Scientist: The target is a rhodanese domain-containing protein from Agaricomycetes: MAQPTNPTESATAWHDAYPTPKLDIPRISAAELADLVRTKTVGVDYIVVDVRRTDFEDTFVKGAINLPAHSFYPTVSTIAAVLSRIPLVIFHCNSCSPTGRGPRAAGWYTEELERQGIPAAQSSARVLDGGIKEYSRLYRDDNELISKL

The starting minibinder is: QLYTVEFRKNGGTVTFRMARESAIRFIIYLIENFDDFEFIIDEDDDDDEYFYYYLKYLLRRRNQ

Predicted structure:
């Protein structure tokens, strides 16, 4: 059923036009991500995809790329094509609540890899638990782990 | 400073934004794996001329 355009209803459900993906994508902690950033090669071993848009400000994970969630699903086949040669793709938003932007992007990526026949051993998604909020709380003063805008 | 990279394939287009170091590594990844994308520098207030020319050099080398 289409969402009404009633002004008193929430118009903030940016994902209403898109299917609900699986939302049980595995998570990694801020500390686990920090270890990847310190010891692995971005673009080869992993990549971090920051899906914030208007709140993409202040800090972000060193090496991250920004790809806003609100335009993610319409381009997901192209996103999968470009990222699926990287074995670990880590999605996050501000806090990564269970149904938030990060988990949804990770779910859409995962389902698209399945649709394209790309095995999980080749590329798989994770969600950064606690989002940039938690990662920045722990690491904002470490220039090896954090970039500032 | 954020840089914009546009990737195109099969009529699809995706635009990524990234900091300088991420841009270097991601462009290398793209060059090594794909032969069709467009790189856009989104503007800068910094003197990034060496970075810009280095990326152009990488792109030219791969498109020979």
């Amino acid at each position: 059923m289409a969402q009404p355009t009633n002004p008193t209803e929430s118009a903030t459900a940016w994902h209403d036009a898109y299917p609900t993906p699986k939302l049980d994508i595995p998570r990694i902690s801020a500390a686990e991500l920090a270890d990847l950033v310190r010891t692995k090669t971005v673009g080869v071993d992993y990549i971090v995809v920051d899906v914030r848009r208007t709140d993409f400000e202040d800090t972000f994970v060193k090496g991250a790329i920004n790809l806003p969630a609100h335009s993610f699903y319409p381009t997901v086949s192209t996103i999968a094509a470009v990222l699926s040669r990287i074995p670990l793709v880590i999605f996050h938003c501000n806090s990564c609540s269970p149904t938030g932007r990060g988990p949804r992007a990770a779910g859409w990526y995962t389902e698209e890899l399945e649709r394209q026949g790309i095995p999980a051993a080749q590329s798989s998604a994770r969600v950064l638990d606690g989002g940039i909020k938690e990662y920045s709380r722990l690491y904002r003063d470490d220039n090896e782990l954090i970039s500032k805008l | 400073q954020l840089y914009t990279v546009e990737f195109r394939k099969n009529g699809g287009t995706v635009t990524f934004r990234m900091a300088r170091e991420s841009a270097i590594r991601f462009i290398i990844y793209l060059i090594e794996n794909f032969d069709d994308f467009e790189f856009i520098i989104d503007e800068d207030d910094d003197d990034d001329e060496y970075f810009y020319y280095y990326l152009k050099y990488l792109l030219r080398r791969r498109n020979q």

Where do they meet?

Colleague: The binder's second strand pairs with the target's strand at N66, between I65 and L67. Its first helix and nearby strands cover a largely hydrophobic target helix bearing T78, I79, V82 and L83, with R85 just beyond. Binder L2 reaches target F56 and L149. All structures and outcomes here are computed, with nothing measured in a lab.

Scientist: Does the first trial, K9->L with F16->A, weaken or strengthen binding?

Colleague: It strengthens predicted binding greatly, giving the best design so far. K9 has no steady contact, whereas leucine rests against target A81 and V82. F16 spans target I65, L67 and V82, while alanine keeps only L67. Several contacts elsewhere disappear too. Removing the bulky ring may let the binder settle better, though neither swap is tested alone.

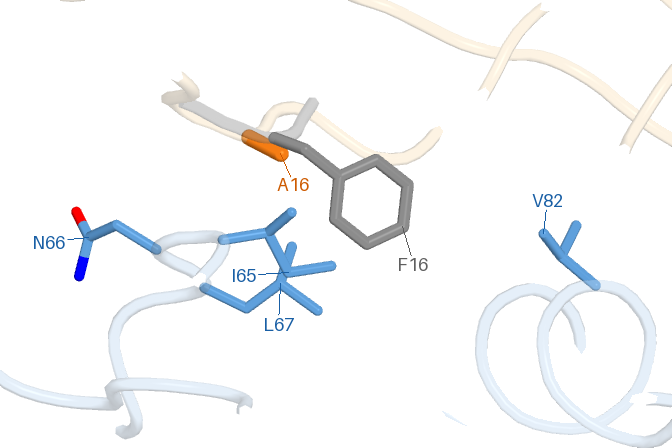
F16->A near target I65, N66, L67 and V82, with the old side chain gray, the new one orange and target residues blue. Throughout, dashed lines are the polar contacts of just the one model drawn; some don't hold up in repeat predictions, and the text doesn't count them.

Scientist: If a variant with A16->T, R25->F and N33->L were built, would it beat the best design so far?

Colleague: Probably not; it is predicted to fall far short. Threonine keeps target L67 and adds a hydrogen bond to the backbone of N66. But phenylalanine loses R25's contact with target V42, and leucine stays against target R85 without the backbone hydrogen bond. Binder L9 and F26 also lose contacts with the target helix, which may outweigh the new bond.

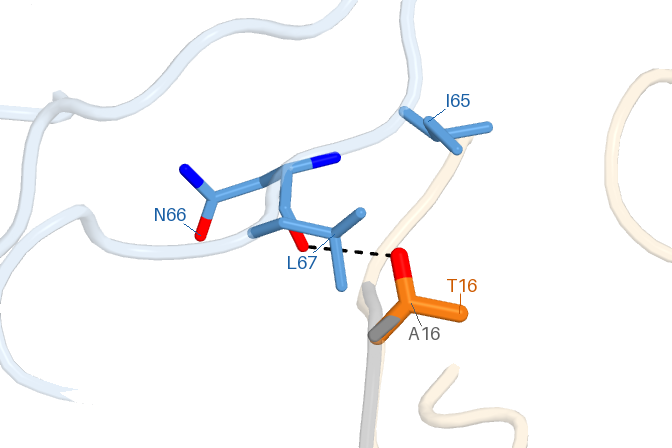
A16->T beside target I65, N66 and L67.

Scientist: Do A16->Y and F26->Y make this a weaker binder?

Colleague: Yes, far weaker in the prediction, with no reliable placement on the target. Beforehand, A16 touches target L67, and F26 sits against target V82 and L83. Tyrosine could crowd the first spot or bury an unpaired hydroxyl in the second, but that is inference.

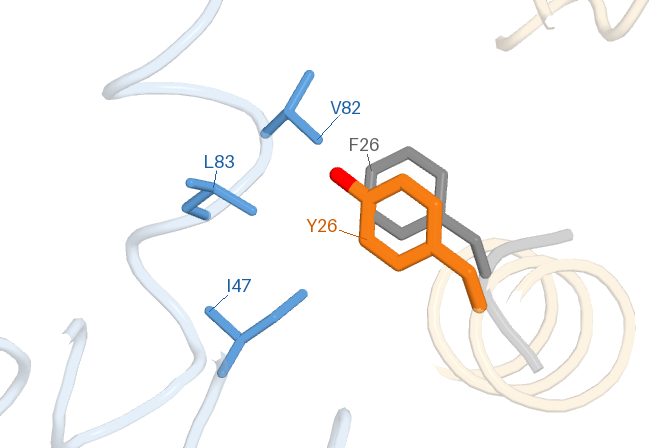
F26->Y with target I47, V82 and L83.

Scientist: I'm thinking about Y29->S with N33->F. Worth it?

Colleague: Probably not; predicted binding falls sharply. Y29 lies against target V82, R85 and I86 and hydrogen-bonds to the backbone of V82 and R85. Serine trades all that for a bond to target G43's backbone. Phenylalanine at 33 touches target R85 but loses the hydrogen bond. The likely cost is a looser hold on the end of the target helix.

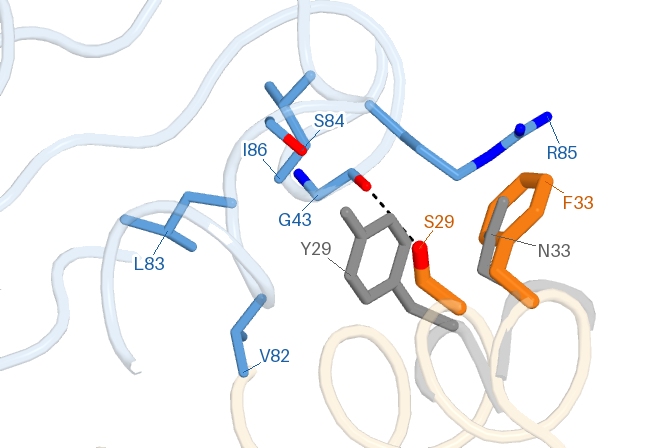
Y29->S and N33->F near target G43, V82, R85 and I86.

Scientist: True or false: A19->S with I40->V would outperform the best design so far.

Colleague: False; they are predicted to roughly tie, so neither swap is kept. Position 19 is in a loop and 40 in the third strand, and neither has a steady target contact before or after.

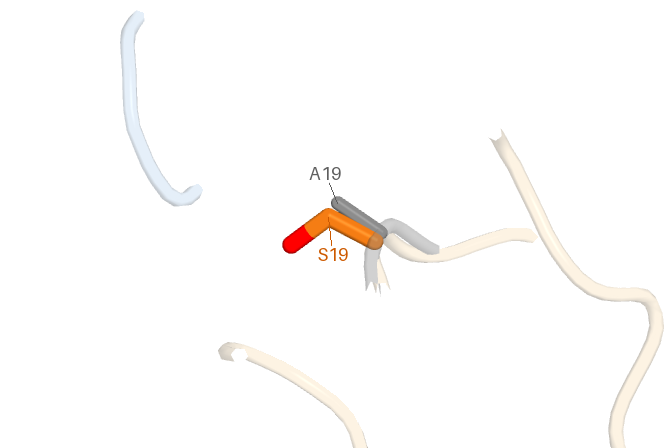
A19->S, with no target residue close enough to draw.

Scientist: Do F7->N, V14->L and N33->Q weaken or strengthen binding?

Colleague: They weaken it, by the prediction. Leucine extends V14's contacts from target T78 and I79 to L67 and V82, and glutamine gains a hydrogen bond to target R85. However, asparagine in the first strand only grazes target V82, where F7 makes firm contact. A polar group may suit that greasy spot poorly, and the added contacts don't rescue the combination.

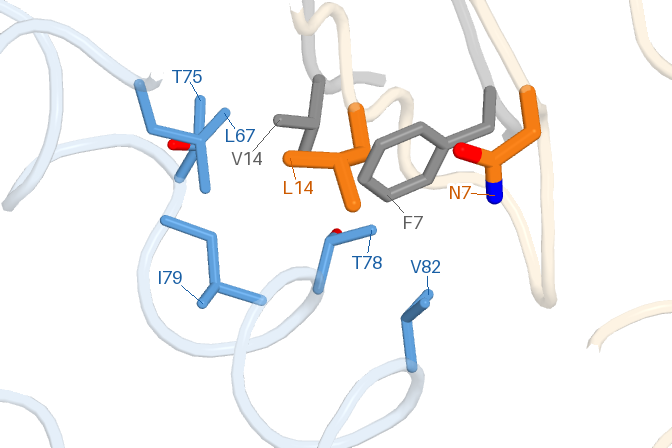
V14->L and F7->N among target L67, T75, T78, I79 and V82.

Scientist: Would a variant with L2->T, F7->M and L30->N beat the best design so far?

Colleague: Probably not; it is expected to bind less well. L2 nestles among target F56, F60 and L149, while the shorter, more polar threonine keeps only F60. Methionine merely brushes target V82, as position 30 does before and after. Binder Y29 also loses its bond to target V82 and its contact with I86, so the damage may be spread out.

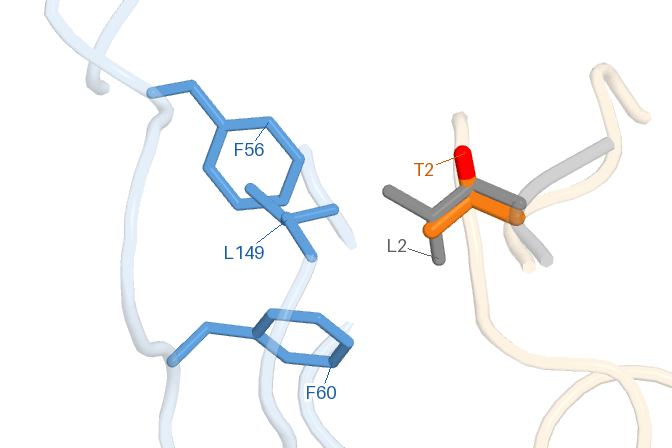
L2->T beside target F56, F60 and L149.

Scientist: Do R17->Q, F26->T and F34->E make it a weaker binder?

Colleague: Yes, predicted binding is far weaker, and the modelled position becomes uncertain. R17 ordinarily pairs backbones with target N66, makes a further hydrogen bond to it and leans on F56. F26 and F34 both cover target V82. Replacing those rings with polar and charged groups plausibly dismantles the hydrophobic center.

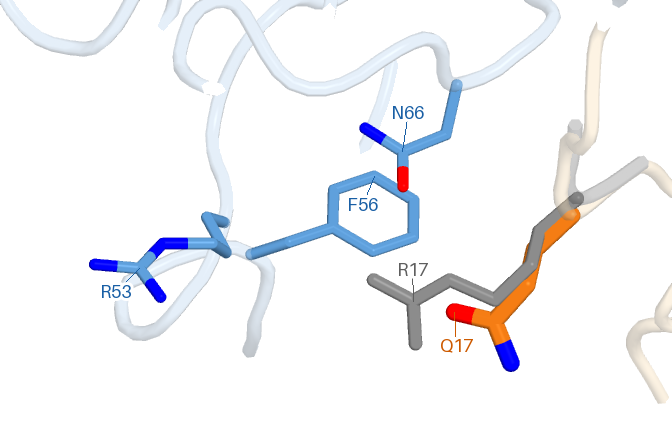
R17->Q near target R53, F56 and N66, with the variant laid onto the earlier design's pose.

Scientist: How about L2->K, M18->Q and N33->L? Worth trying?

Colleague: Probably not; a steep drop is predicted, with no trustworthy arrangement of the complex. Lysine brings charge where L2 meets the target's hydrophobic cluster, glutamine replaces M18's nonpolar contact with target I65, and leucine removes the amide beside target R85. Any of these could contribute.

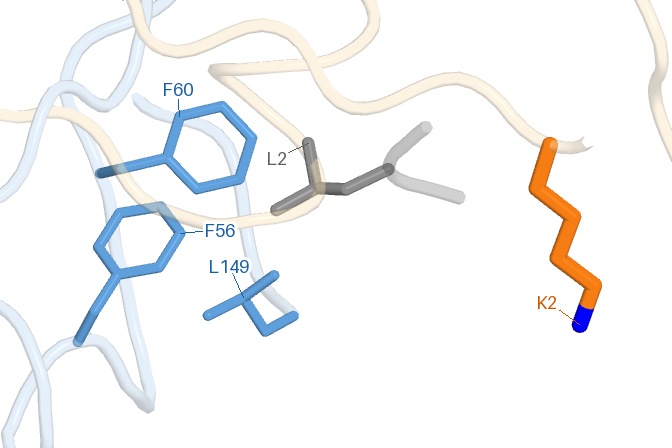
L2->K near target F56, F60 and L149, with the variant overlaid on the earlier design's pose.

Scientist: True or false: G12->S, R25->I and N33->E would outperform the best design so far.

Colleague: False; the variant is predicted to underperform. Glutamate forms a salt bridge with target R85 but gives up N33's close packing there. Isoleucine loosens the contact with target V42, and serine, like glycine, only skims the target around T78. Binder L9, R17 and F26 lose contacts too. An attractive charge pair doesn't guarantee a better interface.

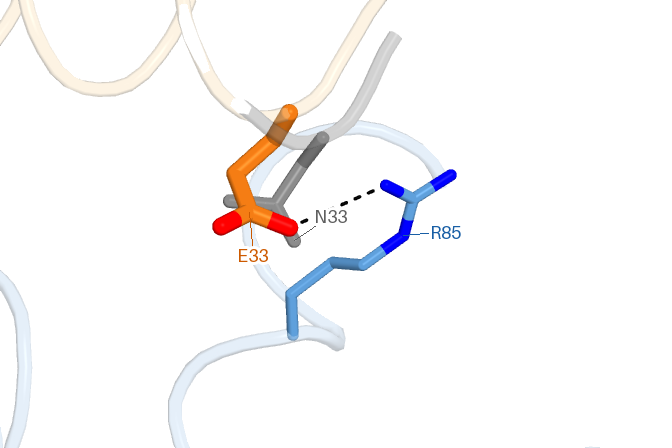
N33->E next to target R85.

Scientist: Do F7->V and E32->R weaken or strengthen binding?

Colleague: They strengthen predicted binding, and both are carried forward. Valine touches target V82 more lightly than F7 does, arginine just reaches target V44 where glutamate has no steady contact, and binder F26 loses target L83. These contacts don't explain the gain. Asparagine and methionine at 7 also withdraw from V82, so simply making room there is no explanation either.

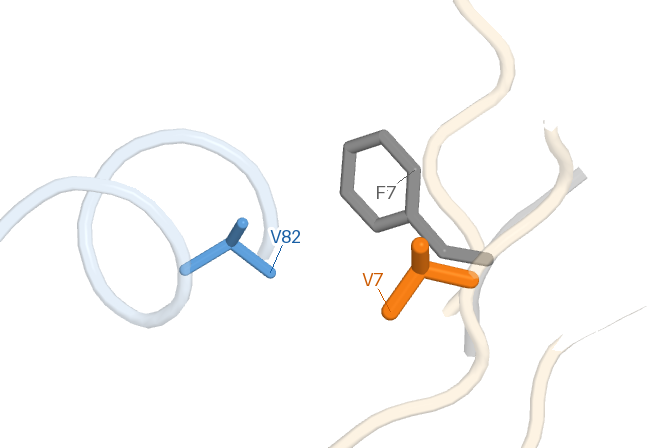
F7->V beside target V82.

Scientist: If built, would L2->W, G12->N and Y29->Q beat this new best?

Colleague: Probably not; the prediction puts it far behind. Tryptophan retains L2's partners, and asparagine gains a hydrogen bond and closer contact with target T78. Glutamine, though, abandons Y29's backbone bonds to target V82 and R85 and its packing against R85 and I86, leaving a faint touch on G43. That echoes serine at 29, making tyrosine's loss the main suspect.

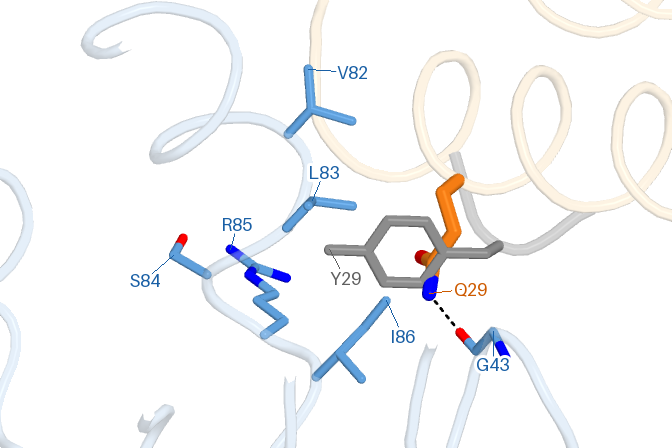
Y29->Q near target G43, V82, R85 and I86.

Scientist: Do L9->K, T13->L and I27->V make it a weaker binder?

Colleague: No, a stronger one by the prediction, and this becomes the best design so far. The restored lysine keeps leucine's contacts with target A81 and V82, presumably through its hydrocarbon stem. Position 13 still only brushes target T75 and T78, and 27 has no steady contact. Binder F26 regains target L83, which may help. Leucine at 9 appears dispensable, hinting that F16->A matters more in the first trial.

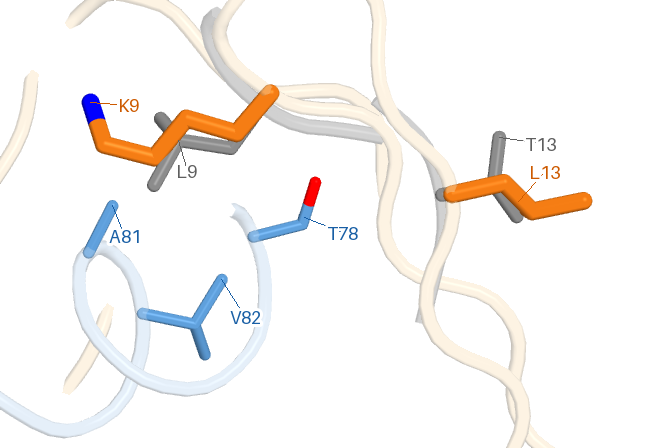
L9->K and T13->L with target T78, A81 and V82.

Scientist: I'm considering A16->S, R25->E and L30->F. Worth it?

Colleague: Probably not; a large loss is predicted. Serine keeps alanine's contact with target L67, glutamate grazes target V42 much as arginine now does, and phenylalanine meets target V82 more fully than leucine. The contacts offer no clear cause. As with threonine and tyrosine at 16, a hydroxyl may be unwelcome beside L67, but the charge reversal or added bulk could also matter.

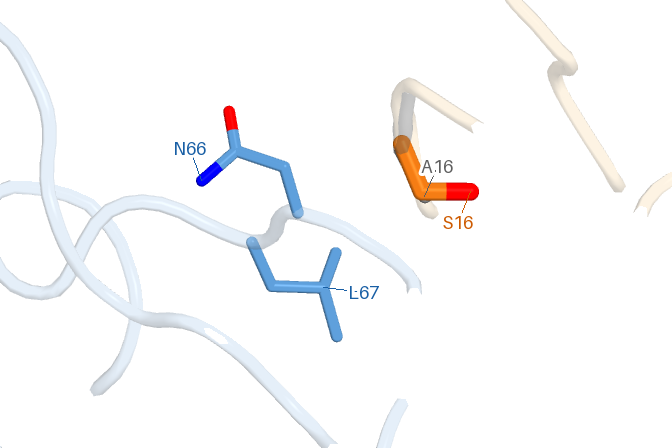
A16->S beside target N66 and L67.

Scientist: True or false: F26->Y with Y29->R would outperform the best design so far.

Colleague: False; it is predicted to do far worse, and no dependable pose emerges. Tyrosine again adds a hydroxyl where F26 meets target V82 and L83. Arginine removes Y29's hydrogen-bonding ring and could repel target R85. Both swaps disturb the helix face that covers this patch.

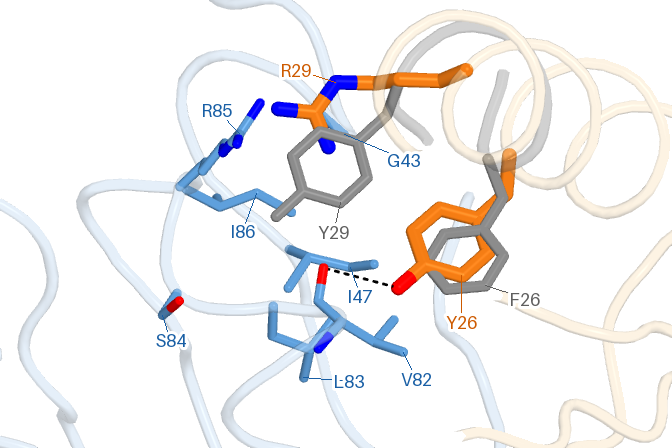
Y29->R and F26->Y near target I47, V82, L83, R85 and I86.

Scientist: Do V14->I and D42->Y weaken or strengthen binding?

Colleague: Neither; predicted binding holds about steady, and the swaps aren't kept. Isoleucine retains target T78 and I79 and adds V82, while binder loop position 42 has no steady contact either way. Binder F26 gains target I47, but binder S22 loses its bond to target G63's backbone, so the changes may cancel.

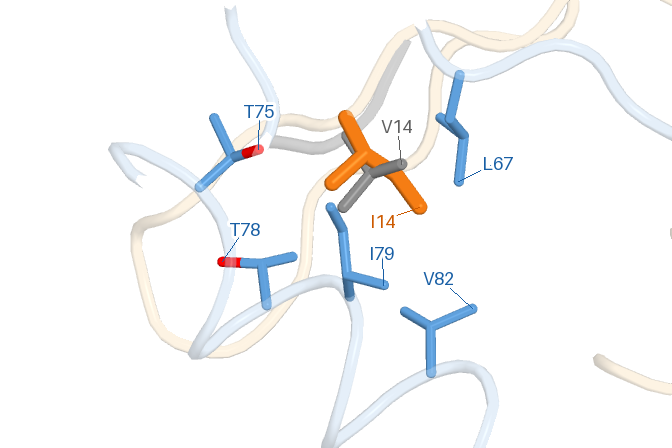
V14->I among target L67, T75, T78, I79 and V82.

Scientist: Which design is best overall?

Colleague: The one from the thirteenth trial, carrying F7->V, T13->L, F16->A, I27->V and E32->R, with K9 restored. It is predicted to bind far better than the start, with a confidently modelled interface: QLYTVEVRKNGGLVTARMARESAIRFVIYLIRNFDDFEFIIDEDDDDDEYFYYYLKYLLRRRNQ

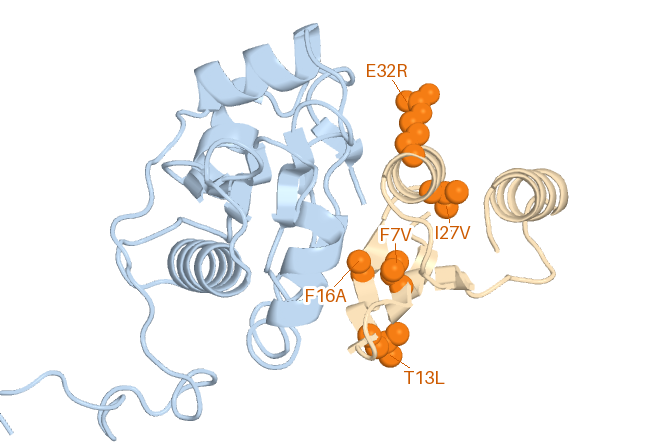
The final complex, target pale blue and binder pale orange, with side chains that differ from the start as orange spheres.

Scientist: So what does this target want from a binder?

Colleague: The predictions favor nonpolar cover for its helix, with binder F26 against V82 and L83, F34 against V82 and R85, and valine or isoleucine at 14 against T78 and I79. Binder Y29 supplies both a ring and backbone hydrogen bonds at that helix's end, with N33 beside target R85. Along the target's strand, they favor R17 pairing with N66, M18 against I65 and a small alanine at 16 beside L67. Binder L2 suits the target's F56, F60 and L149 cluster, while position 9 accepts lysine or leucine.

They disfavor hydroxyls at binder positions 16 and 26, polar residues at 2 and replacements for Y29, though each of those swaps comes with others. An extra hydrogen bond or salt bridge is not predicted to pay when the surrounding fit is lost.